Q: A tryptophan on one helix of the target, an ABM domain-containing protein from Nocardioides, stands out at the site this nanobody faces. Both chains are numbered sequentially, without antibody numbering.

Target: MSRVVVRYRVRPECAEENLRLVRAVFAELAEIRPDGFAYQSAVLDDGVTFVHQVDGDSTVLRELPAFQRFAWTVGERCEDPPVQSAAHVVGAYDGRTS

Starting nanobody: EVKLVESGGGLVQPGGSLRLSCAASGSITNYMAMGWYRQTPGKQRDLVADIRIFDYTFYGDSVKGRFTISRDNTKNTVYLQMNSLKPEDTAVYYCYGRYKASLTYWGQGTQVTVSS

Predicted structure:
């Protein structure tokens, strides 16, 4: 099972714009509902640090217009380059299902 | 100090293949973009292909479908597989790495010649 983790910090004046672009990605995903991967994005309590996680084949994600708009400009909103890491899942638990 | 070192260029017949490599040395292990430009005499450099954040790839129109860019993140190395080479692909190929919007590193270039 493959996972990619991307972590970056945007400049404070860019935080609202970055959030808007990320939300547009998830709005597009909700309409198309592609199969084959899982994707989540979170902003930390500092309001400027974002963590994205993708499990599975992200080919469809990279082809989405909303994702291209977000991804092509994300570097311009960051002081330092985003850090992308391959990750190996060492465990998972979801206790929210009864 | 960052150095980009290209290898794999050379002379090849039309229809042939070459694989270019570009290794980045130094303390920088992440780039916003890494890839290749090429230049023929008397012309500006043209983007051939690059790999960007989220592994997003871009190809120039004249090479799409024939060239494939890939990256080995463990070695901070990008590869350009060039198939179905044509005489018009003859150029000096430059590796580049964009670390920040205002900070781009360039290799010294490697010659690719496609000729009978």
């Amino acid at each position: 099972m493959s996972r990619v983790v991307v972590r970056y910090r945007v400049r404070p004046e860019c935080a609202e714009e970055n959030l808007r672009l990320v939300r547009a990605v998830f709005a597009e995903l909700a309409e198309i509902r592609p199969d084959g991967f899982a994707y989540q994005s979170a902003v930390l309590d500092d309001g400027v640090t974002f963590v994205h996680q993708v499990d599975g084949d992200s080919t469809v994600l990279r082809e989405l217009p909303a994702f291209q708009r977000f991804a092509w400009t994300v570097g311009e909103r960051c002081e330092d380059p985003p850090v992308q890491s391959a990750a190996h899942v060492v465990g998972a638990y979801d206790g929210r299902t009864s | 100090e960052v150095k980009l070192v290209e290898s794999g260029g050379g002379l090849v017949q039309p229809g042939g293949s070459l694989r270019l490599s570009c290794a980045a040395s130094g303390s920088i292990t992440n780039y916003m973009a890494m890839g290749w430009y090429r230049q023929t005499p008397g012309k500006q450099r043209d983007l051939v292909a690059d790999i960007r954040i989220f592994d997003y790839t871009f190809y120039g129109d004249s090479v799409k479908g024939r060239f494939t860019i890939s990256r080995d993140n463990t070695k901070n190395t990008v590869y350009l597989q060039m198939n179905s080479l044509k005489p018009e692909d003859t150029a000096v190929y430059y590796c580049y790495g964009r670390y920040k919007a205002s900070l781009t590193y360039w290799g010294q270039g490697t010659q690719v010649t496609v000729s009978s």

How do they meet?

A: The binder's CDR2 lies against that tryptophan, Trp72, and nearby hydrophobic residues, while CDR1 and CDR3 reach the target loop around Asp80 and Pro81. All structures and binding outcomes here are predictions, with no measurements behind them. Each mutant is compared with the baseline, the best design so far.

Q: Could Tyr56→Pro in CDR2 weaken the interaction?

A: Yes, it likely does. The tyrosine rests against the target's Arg62, Gln68 and Trp72, and the mutant has no reliable pose. Proline removes the aromatic ring and restricts the backbone, and either could matter.

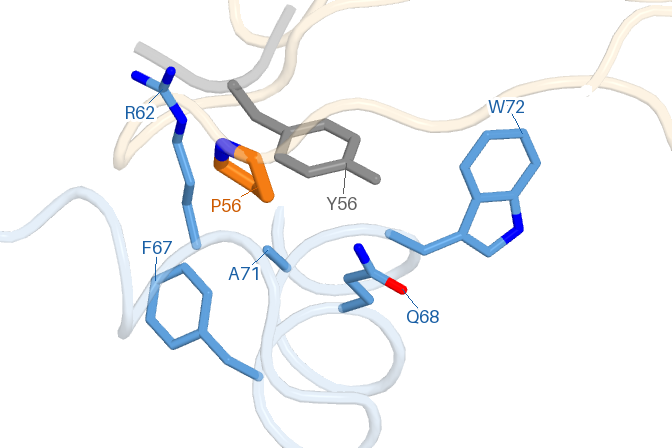
Tyr56→Pro near target Arg62, Gln68 and Trp72, with the old side chain gray, the new one orange and target residues blue. These views use one predicted model apiece and draw its polar contacts as dashes; the text follows the consensus of the predictions, so the two can differ.

Q: Would Lys100→Ser in CDR3 be preferred over the baseline?

A: No, the baseline is predicted to bind better. Lysine forms a salt bridge with target Asp80, which short, neutral serine cannot replace, and the model finds no convincing placement.

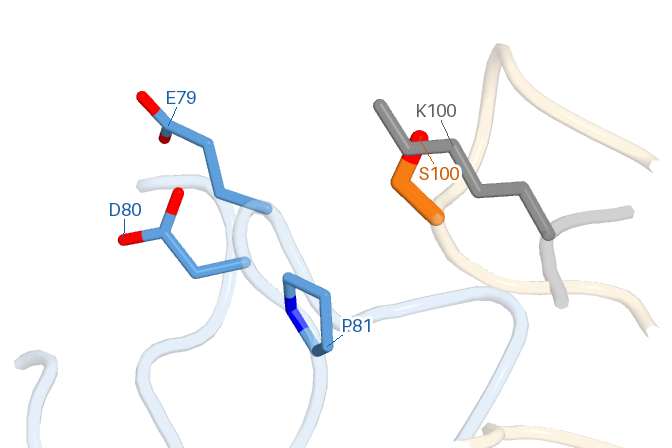
Lys100→Ser beside target Glu79, Asp80 and Pro81.

Q: Does Phe54→Leu + Ala101→Arg weaken or strengthen the association?

A: It is predicted to strengthen it, and becomes the baseline. Phe54 lay against target Val6, Phe67, Phe70 and Ala71. Leucine trades the last two for Tyr39 and Val54 on the target's strands, keeping the backbone hydrogen bond to Gln84. Where Ala101 had no steady contact, arginine forms a salt bridge with target Glu79 and lies against Glu76 and the like-charged Arg11.

The binder's Leu47 and Arg52 also take over from Tyr56 on target Trp72, while Asp55 loses its hydrogen bond to Gln84. Better hydrophobic fit and charge pairing are both plausible, but neither mutation is isolated.

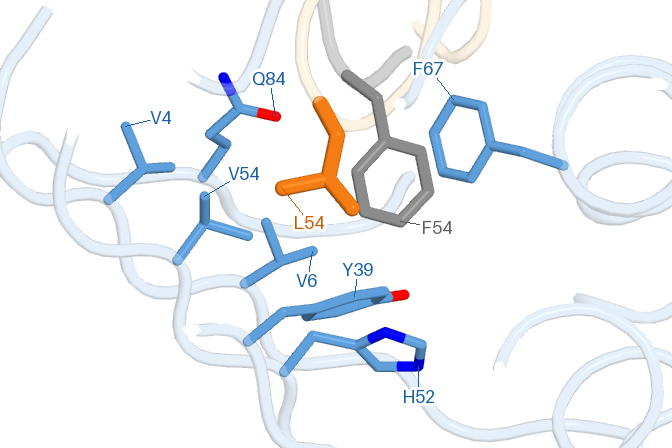
Phe54→Leu among target Val6, Tyr39, Val54, Phe67 and Gln84.

Q: Could Lys100→Ser weaken this new baseline?

A: Unlikely; predicted binding stays similar, and the baseline keeps lysine. The bridge to target Asp80 disappears and serine only grazes Glu79. Perhaps the revised interface, with Arg101 bridging to Glu79, now makes up for the loss.

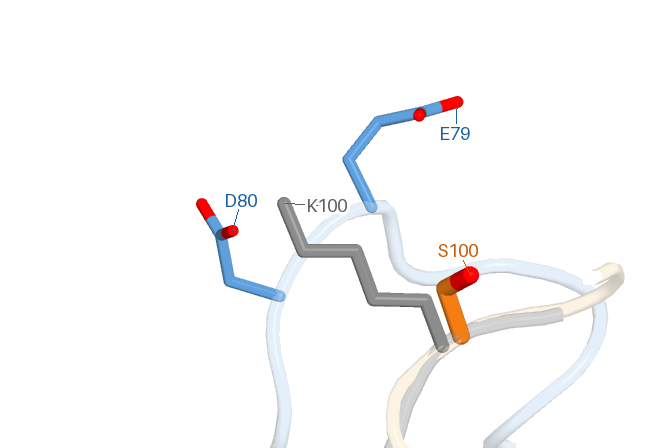
Lys100→Ser near target Glu79 and Asp80.

Q: Would Asp55→Phe + Tyr56→Met be preferred?

A: No, the baseline is expected to bind better. Asp55's backbone hydrogen bond to target Arg62 gives way to phenylalanine resting on Gln84. Methionine keeps the tyrosine's contacts with target Phe67, Gln68 and Ala71 and adds Arg62, but the binder's Ile53 leaves Phe70. The new packing apparently fails to repay the losses.

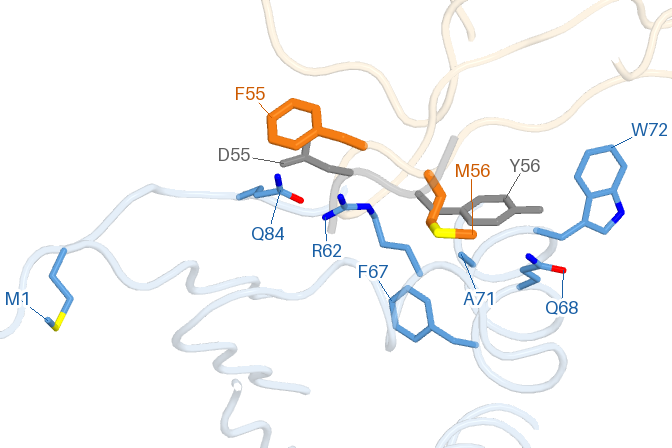
Asp55→Phe + Tyr56→Met near target Arg62, Phe67, Gln68 and Gln84.

Q: Does Tyr31→Lys + Asp50→Val weaken or strengthen binding?

A: It weakens it greatly in the prediction, leaving no dependable pose. Tyr31 only brushes target Pro81, and Asp50 only brushes Trp72, so these contacts do not explain the drop.

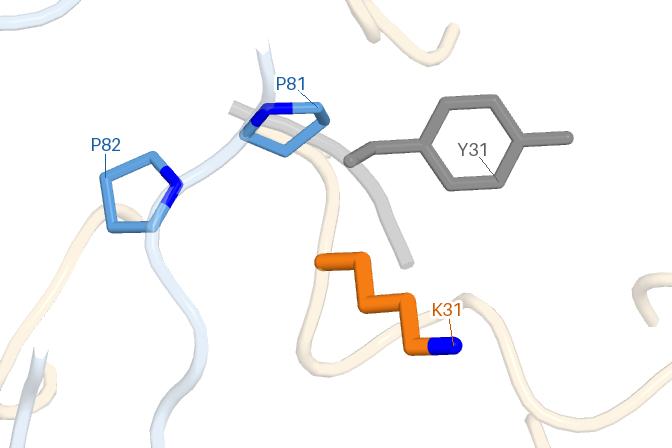
Tyr31→Lys, overlaid on the earlier pose, near target Pro81 and Pro82.

Q: Could Asn30→Phe + Tyr99→Asn weaken the interaction?

A: Yes, it likely weakens it severely. Asn30 hydrogen-bonds to the backbone of target Pro82, and Tyr99 leans on Pro81. The mutant's placement is uncertain. Phenylalanine's side chain cannot make that bond and asparagine offers proline less surface, so both may contribute.

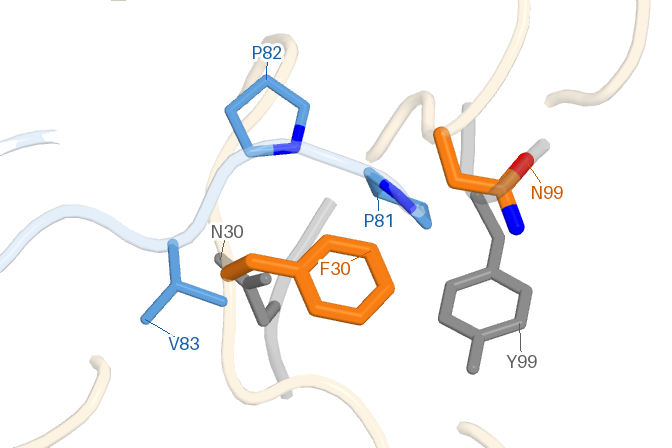
Asn30→Phe + Tyr99→Asn beside target Pro81, Pro82 and Val83.

Q: Would Tyr31→Trp + Arg101→Glu be preferred?

A: No, the baseline is predicted to bind far better, and the mutant finds no clear pose. Glutamate replaces the salt-bridging arginine with a negative charge that target Glu76 and Glu79 would probably repel. Tryptophan's added bulk, where tyrosine hardly touches target Pro81, may also play a part.

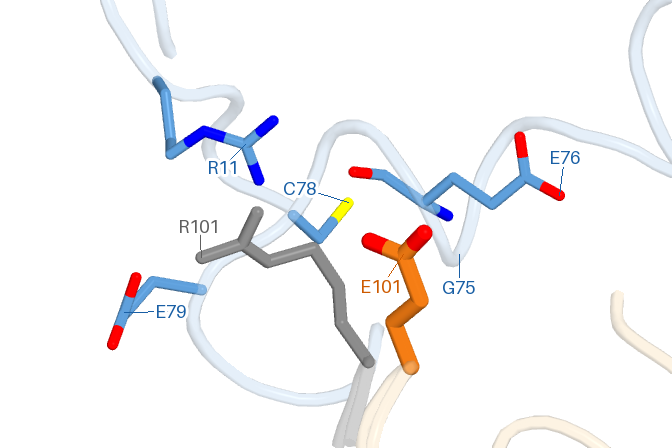
Arg101→Glu near target Arg11, Glu76 and Glu79.

Q: Does Leu54→Gly + Arg98→Pro weaken or strengthen the association?

A: It is expected to weaken it sharply, with no trustworthy pose. Glycine removes the side chain nestled among target Val6, Tyr39, Val54 and Phe67. Arg98 only skims target Glu76, but proline could distort CDR3.

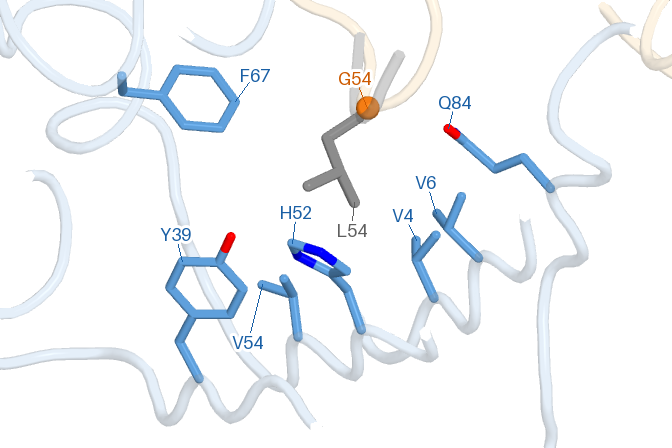
Leu54→Gly, overlaid on the earlier pose, among target Val6, Tyr39, Val54 and Phe67.

Q: Could Tyr56→Lys weaken the interaction?

A: Yes, it likely weakens it greatly, and the pose becomes unreliable. Tyrosine covers target Phe67, Gln68 and Ala71. Together with the proline result, this suggests the patch suits a broad, uncharged ring; lysine also brings positive charge near target Arg62.

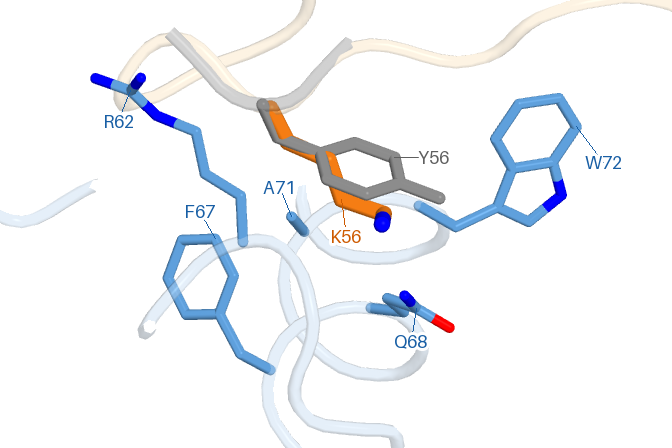
Tyr56→Lys, overlaid on the earlier pose, near target Arg62, Phe67, Gln68 and Ala71.

Q: Would Phe58→Tyr + Arg98→Gln be preferred?

A: Yes, it is predicted to bind better, and both mutations carry forward. Tyrosine rests on target Trp72 just as phenylalanine did. Glutamine gives up arginine's faint contact with target Glu76, and the binder's Asp55 loses its backbone bond to Arg62. The contacts leave the gain unexplained.

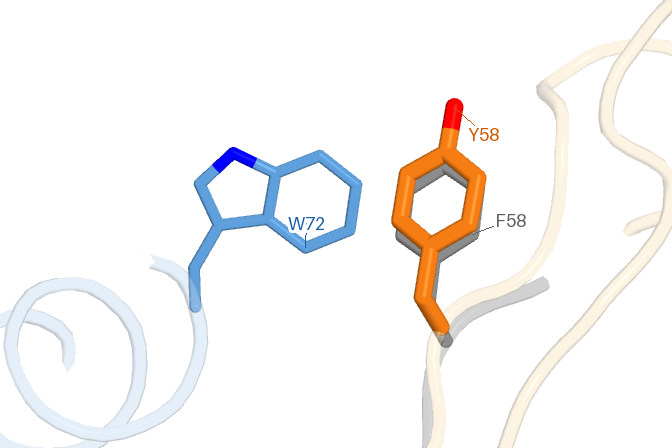
Phe58→Tyr against target Trp72.

Q: Does Tyr31→Thr weaken or strengthen binding?

A: It is predicted to strengthen it, giving a new baseline. Tyrosine grazed target Pro81, and threonine grazes Pro81 and Pro82, so the larger changes are in its neighbours. The binder's Asn30 shifts from Pro81 to pack on Val83 and hydrogen-bond to Gln84's backbone, Met32 gains Glu79, and Tyr99 eases off Pro81. The smaller residue may let CDR1 settle better along the target.

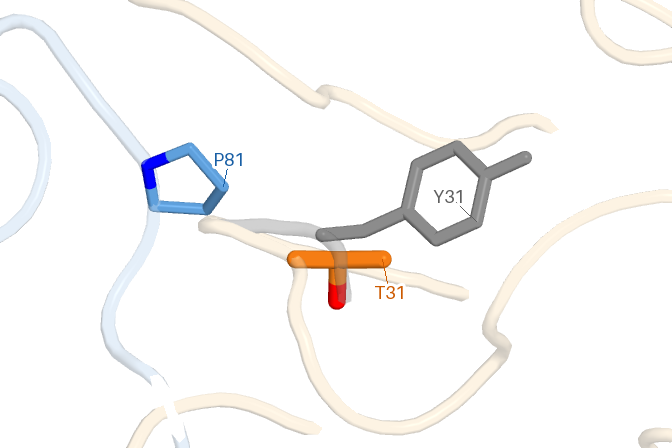
Tyr31→Thr beside target Pro81.

Q: Could reverting with Leu54→Phe + Arg101→Ala weaken the interaction?

A: Yes, it likely weakens it greatly. Leucine now contacts target Val6, His52, Val54 and Phe67. Phenylalanine keeps Val6 but moves to the helix residues Phe70, Ala71 and Val74, its backbone bond switching from Gln84 to Arg62. Alanine touches target Glu79 and bonds to its backbone, but the salt bridge is gone.

The binder's Tyr56 gains Arg62, while Asn30 loses Val83 and Gln84, and Leu47 loses Trp72. This supports the Leu54 and Arg101 pair without separating their effects.

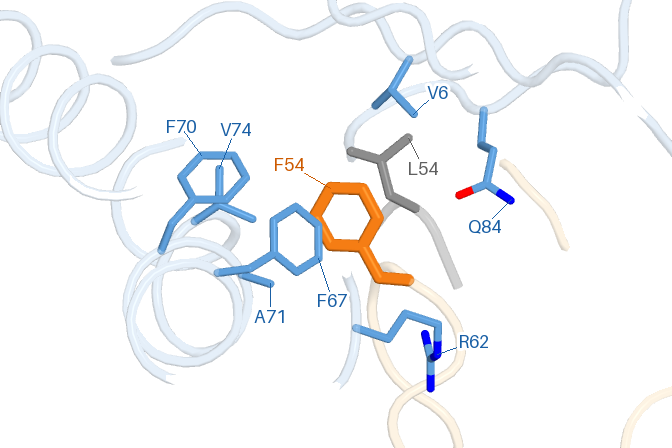
Leu54→Phe near target Val6, Arg62, Phe70, Ala71 and Val74.

Q: Would Asn30→Ser + Asp50→Tyr be preferred?

A: No, the baseline is expected to bind far better. Serine loses asparagine's hold on target Val83 and Gln84 and just brushes Pro81, while tyrosine touches Trp72 no more than aspartate did. The binder's Leu54 and Tyr56 gain bonds to Arg62, but Ile53 leaves Val6 and Tyr8, and Leu47 leaves Trp72. CDR2 seems to slip away from the target's strands.

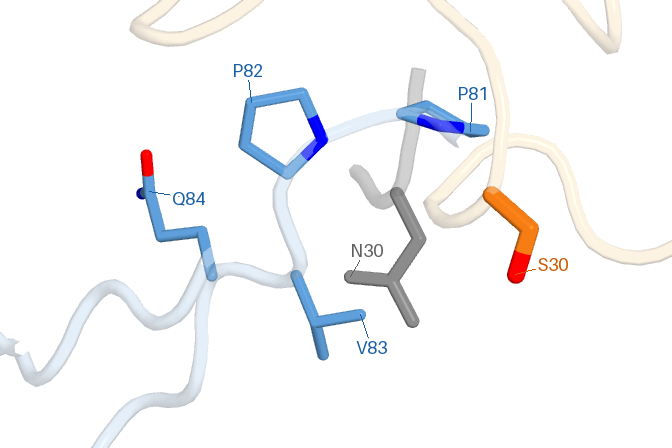
Asn30→Ser near target Pro81, Val83 and Gln84.

Q: Does Leu54→Ser + Tyr58→Leu weaken or strengthen the association?

A: It weakens it markedly in the prediction, with no credible pose. Small, polar serine is probably a poor match for target Val6, Val54 and Phe67, and leucine removes the ring that lay on Trp72. Either could be responsible.

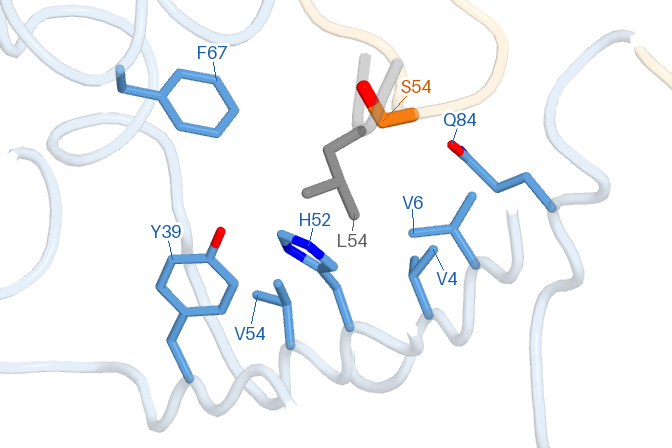
Leu54→Ser, overlaid on the earlier pose, among target Val6, His52, Val54 and Phe67.

Q: Could Ile53→Pro + Asp55→Pro weaken the interaction?

A: Yes, likely by a wide margin, and the model cannot place the mutant reliably. Ile53 fits among target Val6, Tyr8, Phe70, Ala71, Val74 and Pro82, and Asp55 now hydrogen-bonds to Gln84. The prolines remove both side chains and may reshape CDR2.

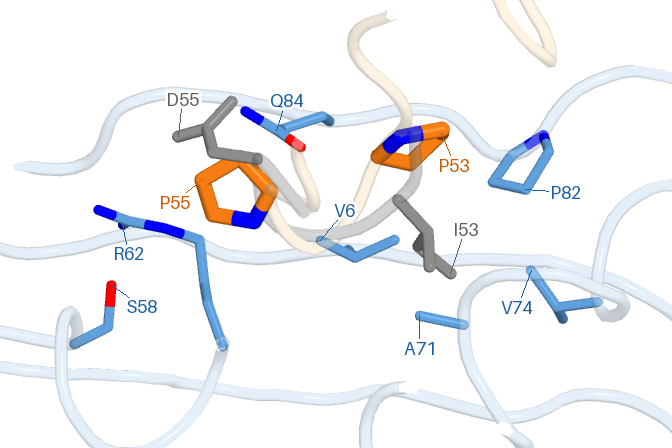
Ile53→Pro + Asp55→Pro near target Val6, Ala71, Val74, Pro82 and Gln84.

Q: Would Asn30→Leu + Tyr58→Gly be preferred?

A: No, the baseline is predicted to bind much better. Neither new residue keeps a steady contact, so the links to target Val83, Gln84 and Trp72 vanish at these positions, and the binder's Leu54 leaves His52. Leucine is close to asparagine in size but lacks its hydrogen-bonding amide, and glycine has no side chain to pack.

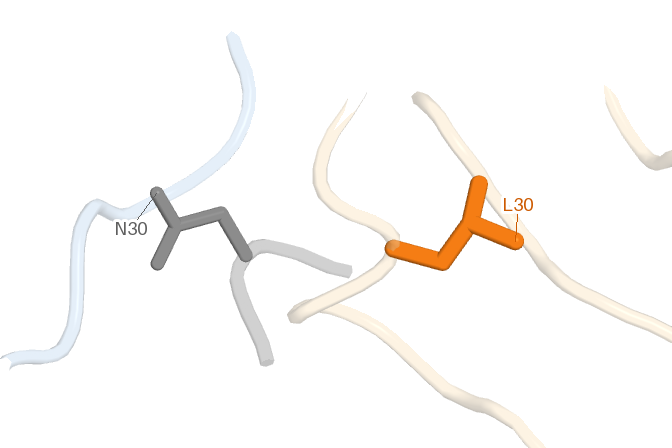
Asn30→Leu, with the old binder overlaid on the new pose and no target residue close enough to draw.

Q: Does Asn30→Asp + Tyr99→Ala weaken or strengthen binding?

A: It is expected to weaken it greatly. Aspartate packs on target Pro81 and Val83 but loses the bond to Gln84's backbone, plausibly because it lacks asparagine's hydrogen-bond donor. Alanine, like tyrosine, only skims Pro81, though it may still matter. The binder's Arg101 gains a backbone bond to Glu79, apparently not enough to compensate.

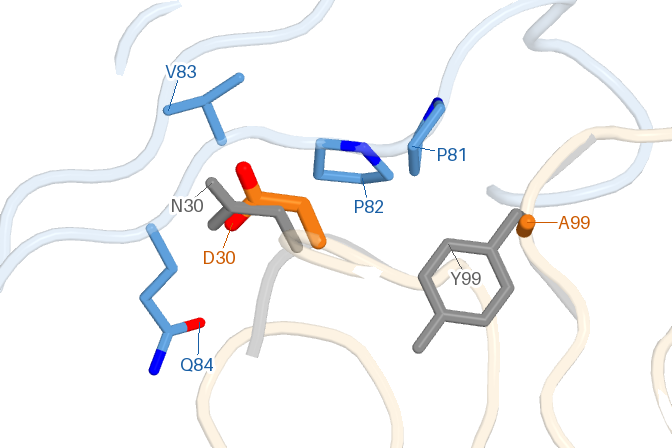
Asn30→Asp + Tyr99→Ala beside target Pro81, Val83 and Gln84.

Q: Which design comes out best overall?

A: The one carrying Tyr31→Thr + Phe54→Leu + Phe58→Tyr + Arg98→Gln + Ala101→Arg. It has a confidently modelled interface and is predicted to bind far better than the start.

Final nanobody: EVKLVESGGGLVQPGGSLRLSCAASGSITNTMAMGWYRQTPGKQRDLVADIRILDYTYYGDSVKGRFTISRDNTKNTVYLQMNSLKPEDTAVYYCYGQYKRSLTYWGQGTQVTVSS

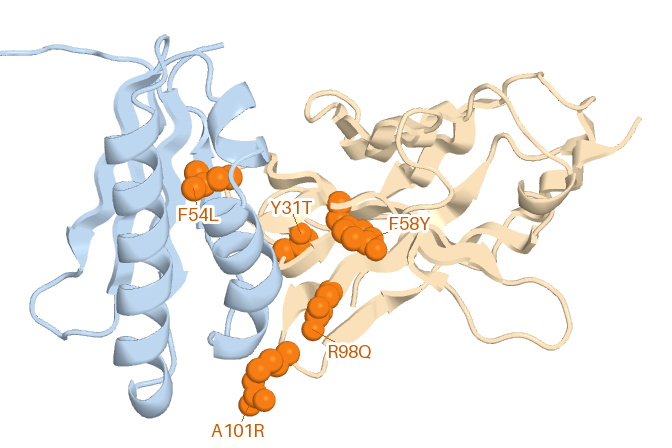
The final complex, with the target pale blue, the binder pale orange and side chains that differ from the start as orange spheres.

Q: What does this target want from a binder?

A: The predictions favor branched hydrophobic side chains, the binder's Ile53 and Leu54, between the target's strands and helix around Val6, Phe67 and Phe70. They favor tyrosine at binder position 56 against target Gln68 and Ala71, and Tyr58 joining Leu47 and Arg52 on target Trp72.

In CDR1, they favor Asn30 bonding to target Gln84's backbone, with a small threonine at 31 and Met32 lying along the target loop. In CDR3, they favor positive charge: Arg101 pairs with target Glu79 and Lys100 with Asp80, although the lysine looks dispensable once Leu54 and Arg101 are present.

The predictions argue against prolines in CDR2, lysine at 56, tiny or polar residues at 54, losing the ring at 58, replacing Asn30, and negative charge at 101. Apart from proline and lysine at 56, those warnings rest on paired mutations, so the blame on any one position is an inference.